Designing a minibinder against a RimI-like acetylase

The starting design is a 63-residue minibinder that rests mainly on its third helix against the target, a ribosomal protein S18 acetylase RimI-like enzyme from Stappiaceae. All structures and binding outcomes here are computed predictions, not laboratory measurements.

Target sequence: MARPRIGSNRSPMRTMQVRQTRGQGGMEFYLRRLAEADLAVYKALRLEALRDHPDAFGTSFEEAVGLPDTVFEQQLRSNLILGGGFEEERFDAFAGFVVPPEEKVRHKGIIWGVYARPEVRRAGLAKALIQTIIDAVQGGIEQIQLSVGAGNGPAERLYRSLGFEPYGLEKNALKTGGRYIDEILMVLHMRQD

Starting binder: MFFFSEEEFREYAEELKEYLPSPKAYEELLKRIMEYSGGDKELFRPMFRAVKSYLRSLKEEEE

The predicted pose of the binder on its target:
């Protein structure tokens, strides 16, 4: 029996307000944090991403489909997972953010799992999700890291437009379908005011 | 409940061996990162990189 989370005001993962973001061309986005009550929609989006884009993510669909719901619930509880779309409570995109548990690296954060359905790509929704995460963790996090497949120009350009810069390359980072994919390791250094 | 093979576990443990003096130390650290990731490799891998980078910086300071 799981107990509801009560009273943690120290978490950067506290409820974020639904935010409309006007995109180029007058589009508006609805963004909010996904919580344990959103398990069904989160799991569906996550598994969809892994199934349809095996080259983009470090977890295979086959591995993830076998995970119990408690793993996804833990992700929703321990991560900032932000969902977004063009209508309230309809999510066509998400991005995740996690802080490593080790005390001496807790000044670092990691963006992972960035996904938008094909029909909502190129409208700025993924950028809005990531920018909202960056804004939400400002002041507590000194740097944010992520990785992107070396052949994924659009994603790399997206991250560069948000201020991320490469700091390394993990050769043969992913092996999928008999092929190897290098990953560019990127970092955003947060403003220290 | 982990989706890491014994072979994968040993490979990651070998990467930490260079920075930590004992099997207990680096295997316990590895297990903690795996547990926190919930067995999800996409969460595990960047956490592992962050921790290893920190350990490398400590070793360089000891020179």
């Amino acid at each position: 029996m799981a107990r509801p989370r009560i009273g943690s005001n120290r978490s950067p993962m506290r409820t974020m307000q639904v935010r409309q973001t006007r995109g180029q061309g007058g589009m508006e986005f609805y963004l909010r944090r996904l919580a344990e009550a959103d398990l069904a929609v989160y799991k569906a989006l996550r598994l969809e991403a892994l199934r349809d884009h095996p080259d983009a993510f470090g977890t295979s669909f086959e591995e993830a489909v076998g995970l119990p719901d408690t793993v996804f619930e833990q992700q929703l509880r321990s991560n900032l997972i932000l969902g977004g779309g063009f209508e309230e409570e309809r999510f066509d995109a998400f991005a995740g953010f996690v802080v490593p548990p080790e005390e001496k690296v807790r000044h670092k954060g990691i963006i992972w799992g960035v996904y938008a359905r094909p029909e909502v790509r190129r409208a700025g929704l993924a950028k809005a999700l990531i920018q909202t995460i960056i804004d939400a963790v400002q002041g507590g996090i000194e740097q944010i890291q992520l990785s992107v497949g070396a052949g994924n120009g659009p994603a790399e350009r997206l991250y560069r437009s948000l201020g991320f810069e490469p700091y390394g390359l993990e050769k043969n980072a992913l092996k999928t379908g008999g092929r190897y994919i290098d990953e560019i390791l990127m970092v955003l250094h947060m403003r220290q005011d | 409940m982990f989706f890491f093979s014994e072979e994968e576990f040993r490979e990651y443990a070998e990467e930490l061996k260079e920075y930590l003096p004992s099997p207990k130390a680096y295997e316990e650290l590895l297990k903690r990162i795996m547990e926190y990731s919930g067995g999800d490799k996409e969460l595990f891998r960047p956490m592992f990189r962050a921790v290893k980078s920190y350990l490398r910086s400590l070793k360089e300071e000891e020179e």

Binder D40, K41 and E42, where a loop enters the third helix, meet target R46, T59 and E63. Binder R45 and R49 pair with acidic side chains, while L43, P46 and M47 cover target W112, I110, V98 and P100. Farther along, binder Y54 reaches target K104 and V105. The second helix adds contacts through L29 and Y36. Below, residues belong to the binder unless marked as the target's, and the current lead is the best design so far.

Step 1 combines L29R, R45E and Y54F. Against the target, this form is predicted to perform far worse than the starting design. Originally, L29 lies against target E102, R45 forms salt bridges with target E170 and E183, and Y54 hydrogen-bonds to target K104. The variant has no reliable placement. Putting a glutamate beside those target acids plausibly causes repulsion, but the three effects cannot be separated.

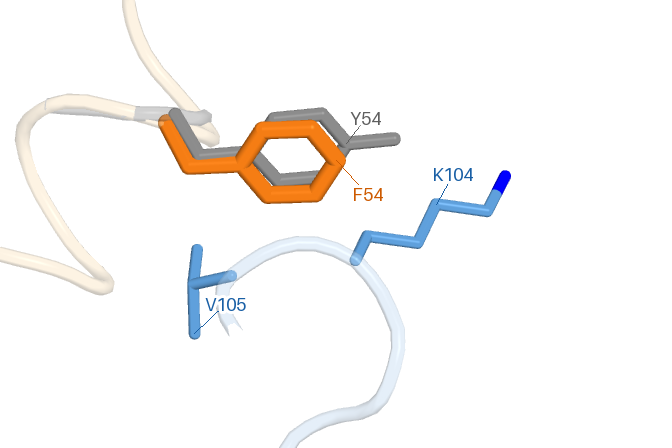
Y54F, overlaid on the earlier pose near target K104 and V105, with the old side chain gray, the new one orange and target residues blue. The close-ups each come from a single predicted structure, whose polar contacts are dashed; the text counts only contacts that most of the models share.

Step 2 tries S53A, after which the predicted affinity is lower. S53 only grazes target K108, and the alanine variant cannot be placed with confidence. So light a contact does not explain the loss.

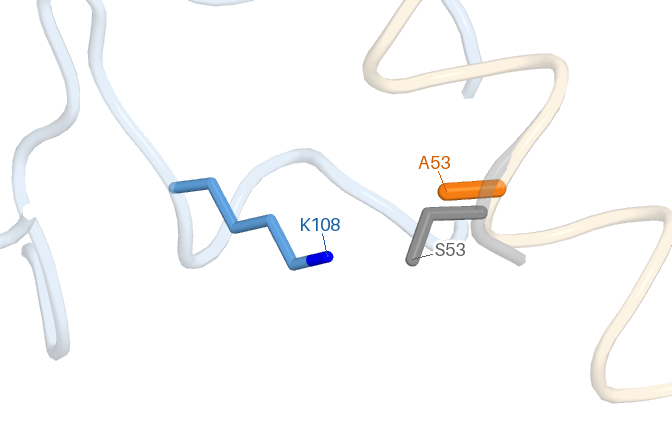
S53A beside target K108.

Step 3 makes Y36I, R45N and P46L. In silico, affinity declines relative to the current lead, and the binding geometry becomes uncertain. Y36 hydrogen-bonds to the target V99 backbone and touches target P101, while P46 sits on target I110. Isoleucine has no hydroxyl, asparagine cannot keep the salt bridges of R45, and leucine needs more room than proline. Any of these could contribute.

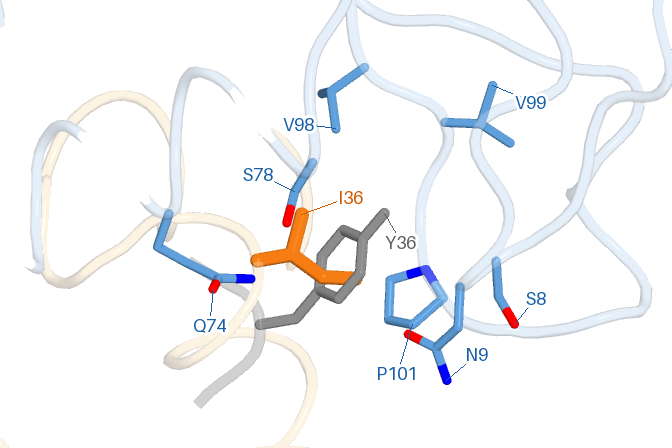
Y36I near target Q74, V99 and P101.

Step 4, M47Y, is predicted to be strongly detrimental to binding. M47 nestles against target V98 and P100, whereas the tyrosine variant finds no convincing fit. This nonpolar patch probably accommodates a slender, flexible chain more easily than a rigid ring with a polar tip.

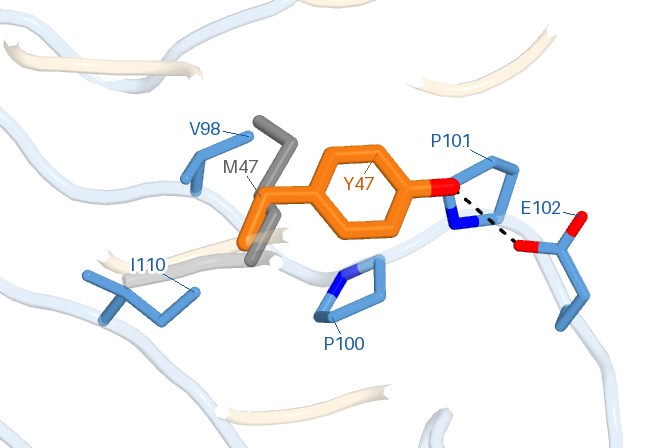
M47Y near target V98, P100 and I110.

In step 5, the E42R form is predicted to perform far worse than the current lead. E42 makes a salt bridge with target R46, lies against target F57, G58 and W112, and hydrogen-bonds to the target G113 backbone. No dependable complex emerges with arginine, which is longer and would bring a positive charge toward target R46. Both size and charge may count against it.

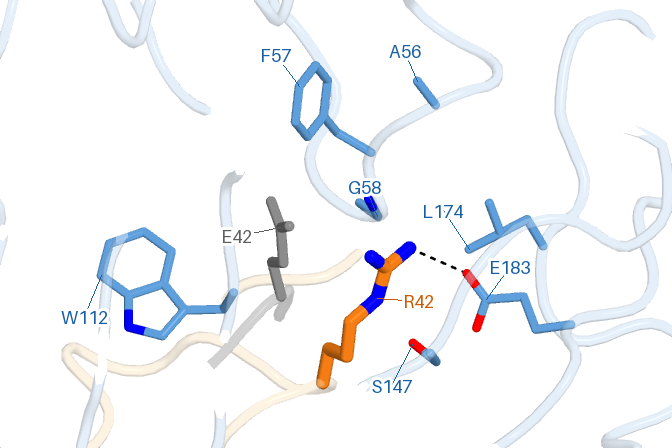
E42R among target F57, G58 and W112.

Step 6 pairs E42W with R45K, after which the computed affinity is much lower and the pose is unresolved. Tryptophan may crowd the site that E42 occupies. Lysine keeps the charge of R45 but may not span target E170 and E183 as arginine's broad tip does. Neither change is tested alone.

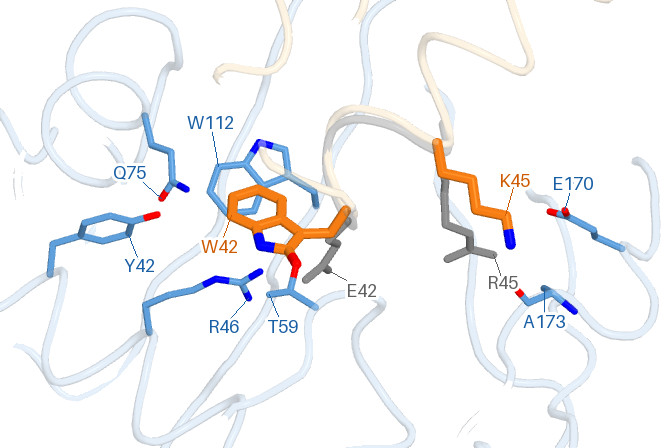
E42W and R45K with target R46, W112 and E170.

Step 7 brings D40E, M47F and A50K. In silico, affinity falls sharply relative to the current lead, with no trustworthy pose. D40 pairs with target R46 and hydrogen-bonds to target T59 and Q75, a network that even one extra carbon might disturb. Phenylalanine also puts a ring on the M47 patch, and lysine adds positive charge where A50 brushes target V105 and K108.

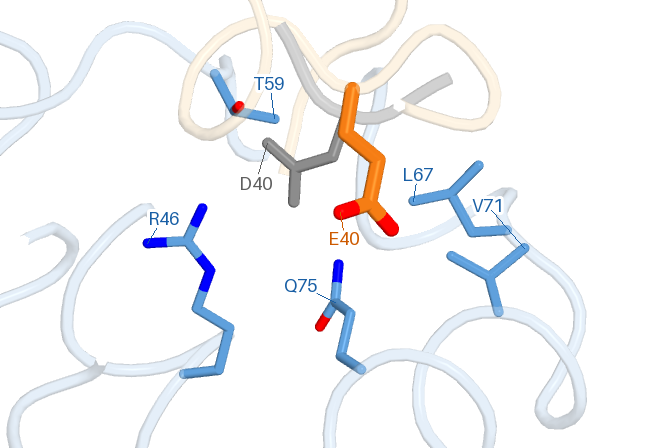
D40E, overlaid on the earlier pose, with target R46, T59 and Q75.

Step 8, E35N with K41E, is predicted to be highly detrimental to binding. E35 scarcely reaches target Q74, while K41 forms a salt bridge with target E63. The variant's contacts are uncertain, but turning that attraction into repulsion seems the likelier cause.

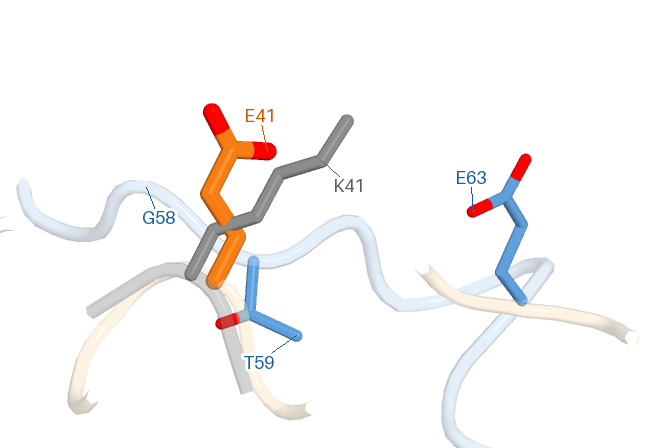
K41E near target G58, T59 and E63.

In step 9, the A50V form is predicted to perform better than the current lead. Where alanine only skims target V105 and K108, valine packs against both and also reaches target P100 and I110. The small branched side chain appears to fill spare space. Elsewhere, E42 now rests against target R46 without a salt bridge, and its hydrogen bond moves from the backbone of target G113 to that of target G58. A50V is carried forward.

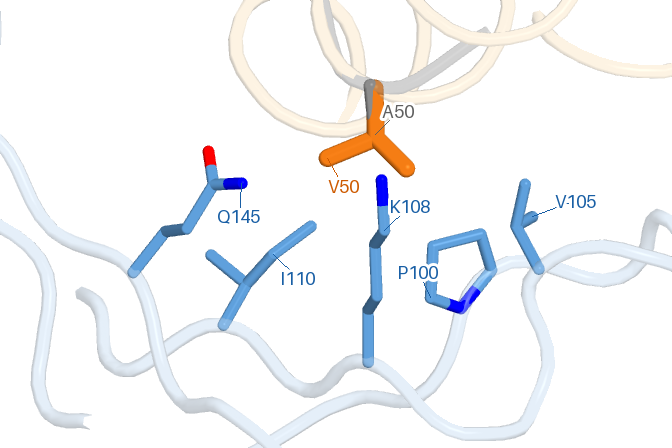
A50V among target P100, V105, K108 and I110.

Step 10 tries R49W, after which the predicted affinity is much lower. R49 both pairs with target E170 and leans on target L185, while the variant has no well-defined position. Tryptophan offers nonpolar surface but no charge, so the lost salt bridge, the added bulk or both may be responsible.

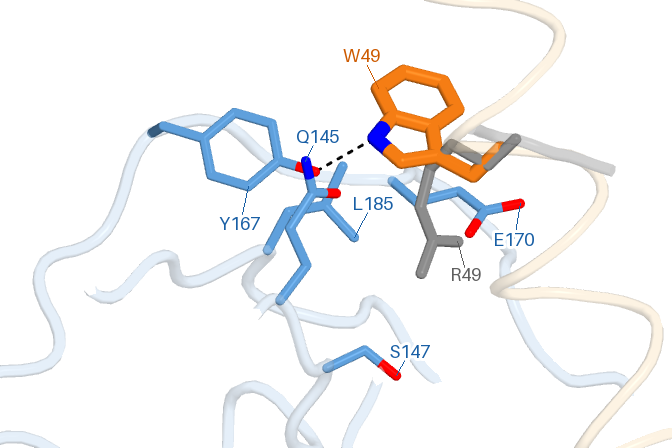
R49W near target Y167, E170 and L185.

Step 11 makes E42L. In silico, affinity declines relative to the current lead. Leucine keeps the packing against target R46, F57 and W112 and the main-chain hydrogen bond to target T59, but loses the bond to the target G58 backbone. Despite new contacts by F3 and R45, L43 loses touch with target V98, and M47 with target P100. The site seems to reward hydrogen bonding as well as filling.

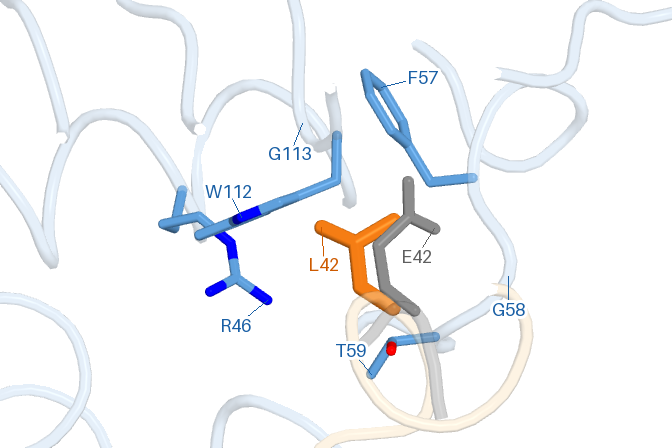
E42L among target R46, F57, G58 and W112.

Step 12, A25E with K31E, is predicted to be about neutral for binding. Neither of these second-helix positions holds a lasting target contact before or after, which fits the outcome. The changes are not kept.

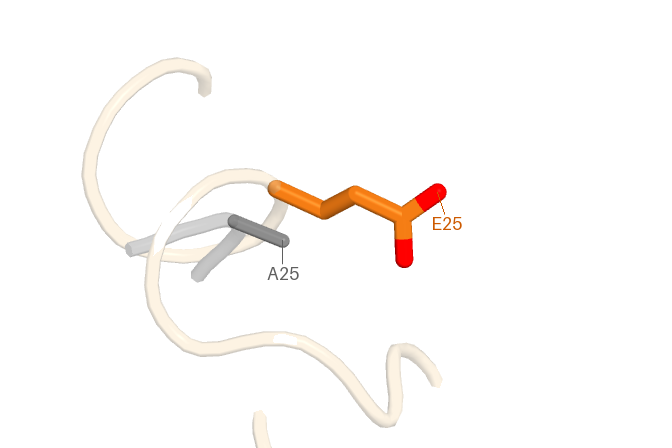
A25E, with no target residue close enough to draw.

Step 13 combines I33L, Y36A and Y54Q. Against the target, this form is predicted to perform better than the current lead. L33 gains a contact with target P101. A36 still touches that proline and keeps the main-chain hydrogen bond that Y36 makes to target Q74 in the current lead. Q54 stays on target V105 and trades packing against target K104 for a hydrogen bond to target K108, while L43 slips off target V98. Neither tyrosine ring appears essential, though no single change can be credited. All three are carried forward.

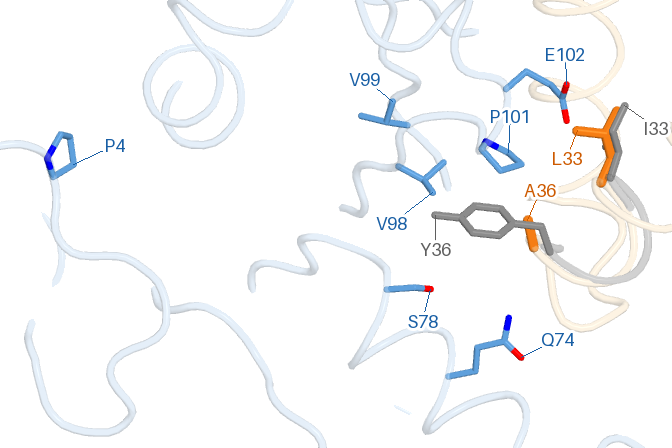
Y36A and I33L near target Q74, V99 and P101.

Step 14 pairs E35S with E42A, after which the modelled affinity is far lower. S35 keeps the main-chain hydrogen bond to target Q74. A42, however, hardly reaches target R46 and gives up glutamate's packing and hydrogen bonds, and L29 and A36 also lose contacts. The emptied site at position 42 is the more plausible cause.

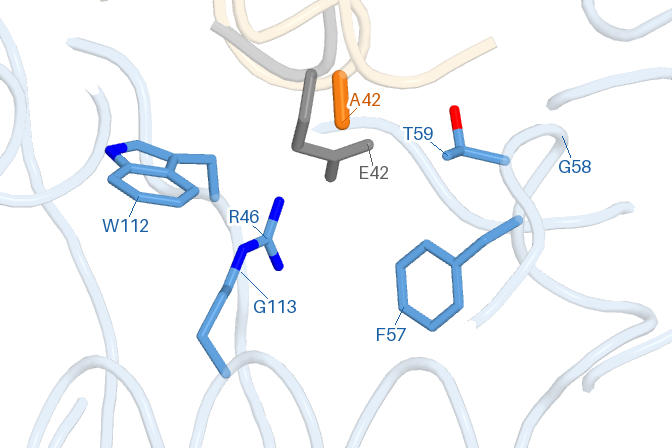
E42A among target R46, F57 and W112.

Step 15 makes L33E, L43K and L58Y. In silico, affinity drops steeply relative to the current lead, and no clear binding mode remains. The leucines contact target P101, target Q75 and W112, and target K104, respectively. Burying charges at positions 33 and 43 would probably be costly, and the tyrosine's share is unknown.

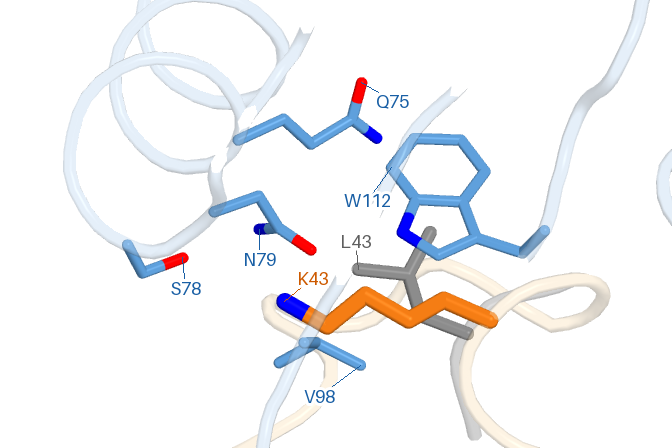
L43K near target Q75, V98 and W112.

Step 16, A36Y with M47R, is predicted to be very detrimental to binding, leaving no credible pose. A36 touches target Q74 and P101, and earlier leads accommodate tyrosine there. Suspicion therefore falls on arginine, which brings a charge to where M47 meets the nonpolar target V98, P100 and I110.

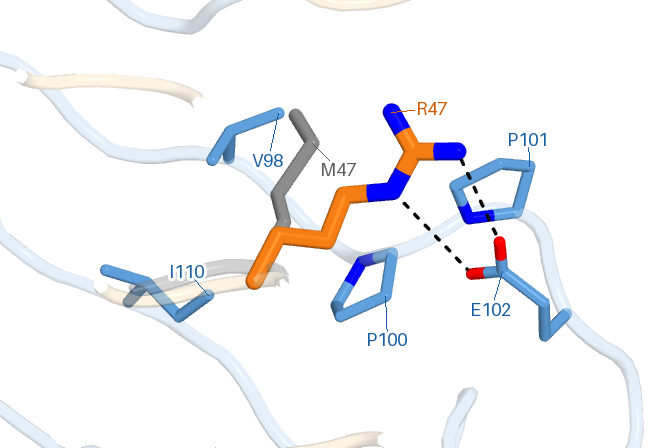
M47R near target V98, P100 and I110.

In step 17, the form with L43F and V51F is predicted to perform far worse than the current lead. L43 fits against target Q75 and W112, and V51 against target E102. The variant cannot be reliably positioned, perhaps because one or both rings overfill space that is already occupied.

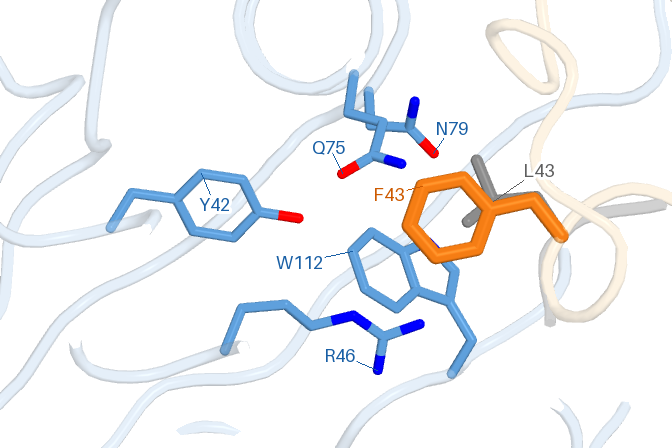
L43F near target R46, Q75 and W112.

Step 18 pairs L55A with L58E, after which the predicted affinity is higher. Position 55 makes no persistent target contact in either form. E58 keeps leucine's packing against target K104 and adds a salt bridge to it, although Q54 loses its hydrogen bond to target K108. The new charge pair is a reasonable explanation, but it is not tested separately. Both changes are kept.

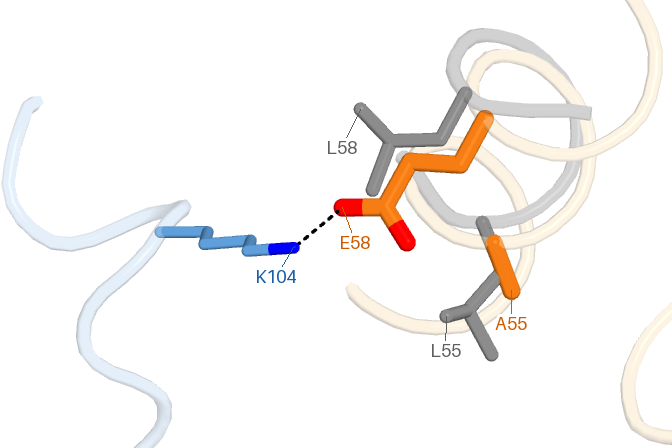
L58E and L55A with target K104.

The best design overall carries I33L, Y36A, A50V, Y54Q, L55A and L58E. It is predicted to bind far better than the start, with a confidently modelled interface.

Final binder: MFFFSEEEFREYAEELKEYLPSPKAYEELLKRLMEASGGDKELFRPMFRVVKSQARSEKEEEE

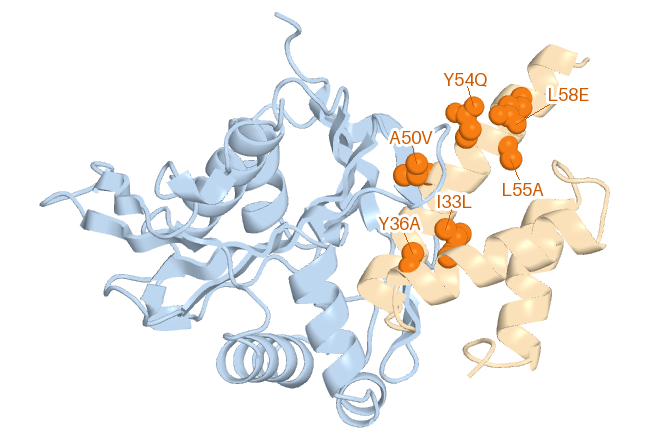
The final complex, with the target pale blue, the binder pale orange and side chains that differ from the start as orange spheres.

The predictions favor a third helix whose charges complement the target's. At its entrance, they favor D40 facing target R46, K41 facing target E63, and glutamate at 42, which both packs and hydrogen-bonds and fares better than every replacement tried. Farther on, they favor R45 and R49 toward the acidic patch around target E170, and probably an acid at 58 beside target K104.

Among these charges, the predictions favor modest nonpolar side chains: leucine at 43, proline at 46, methionine at 47 and valine at 50 and 51, with V50 the only gain shown by a single change. L33, A36 and Q54 are favored as a group. They argue against reversing the paired charges, shrinking position 42, adding charge to the nonpolar contacts, and placing aromatic rings at 42, 43, 47, 49 or 51, although several of these warnings rest on changes made together.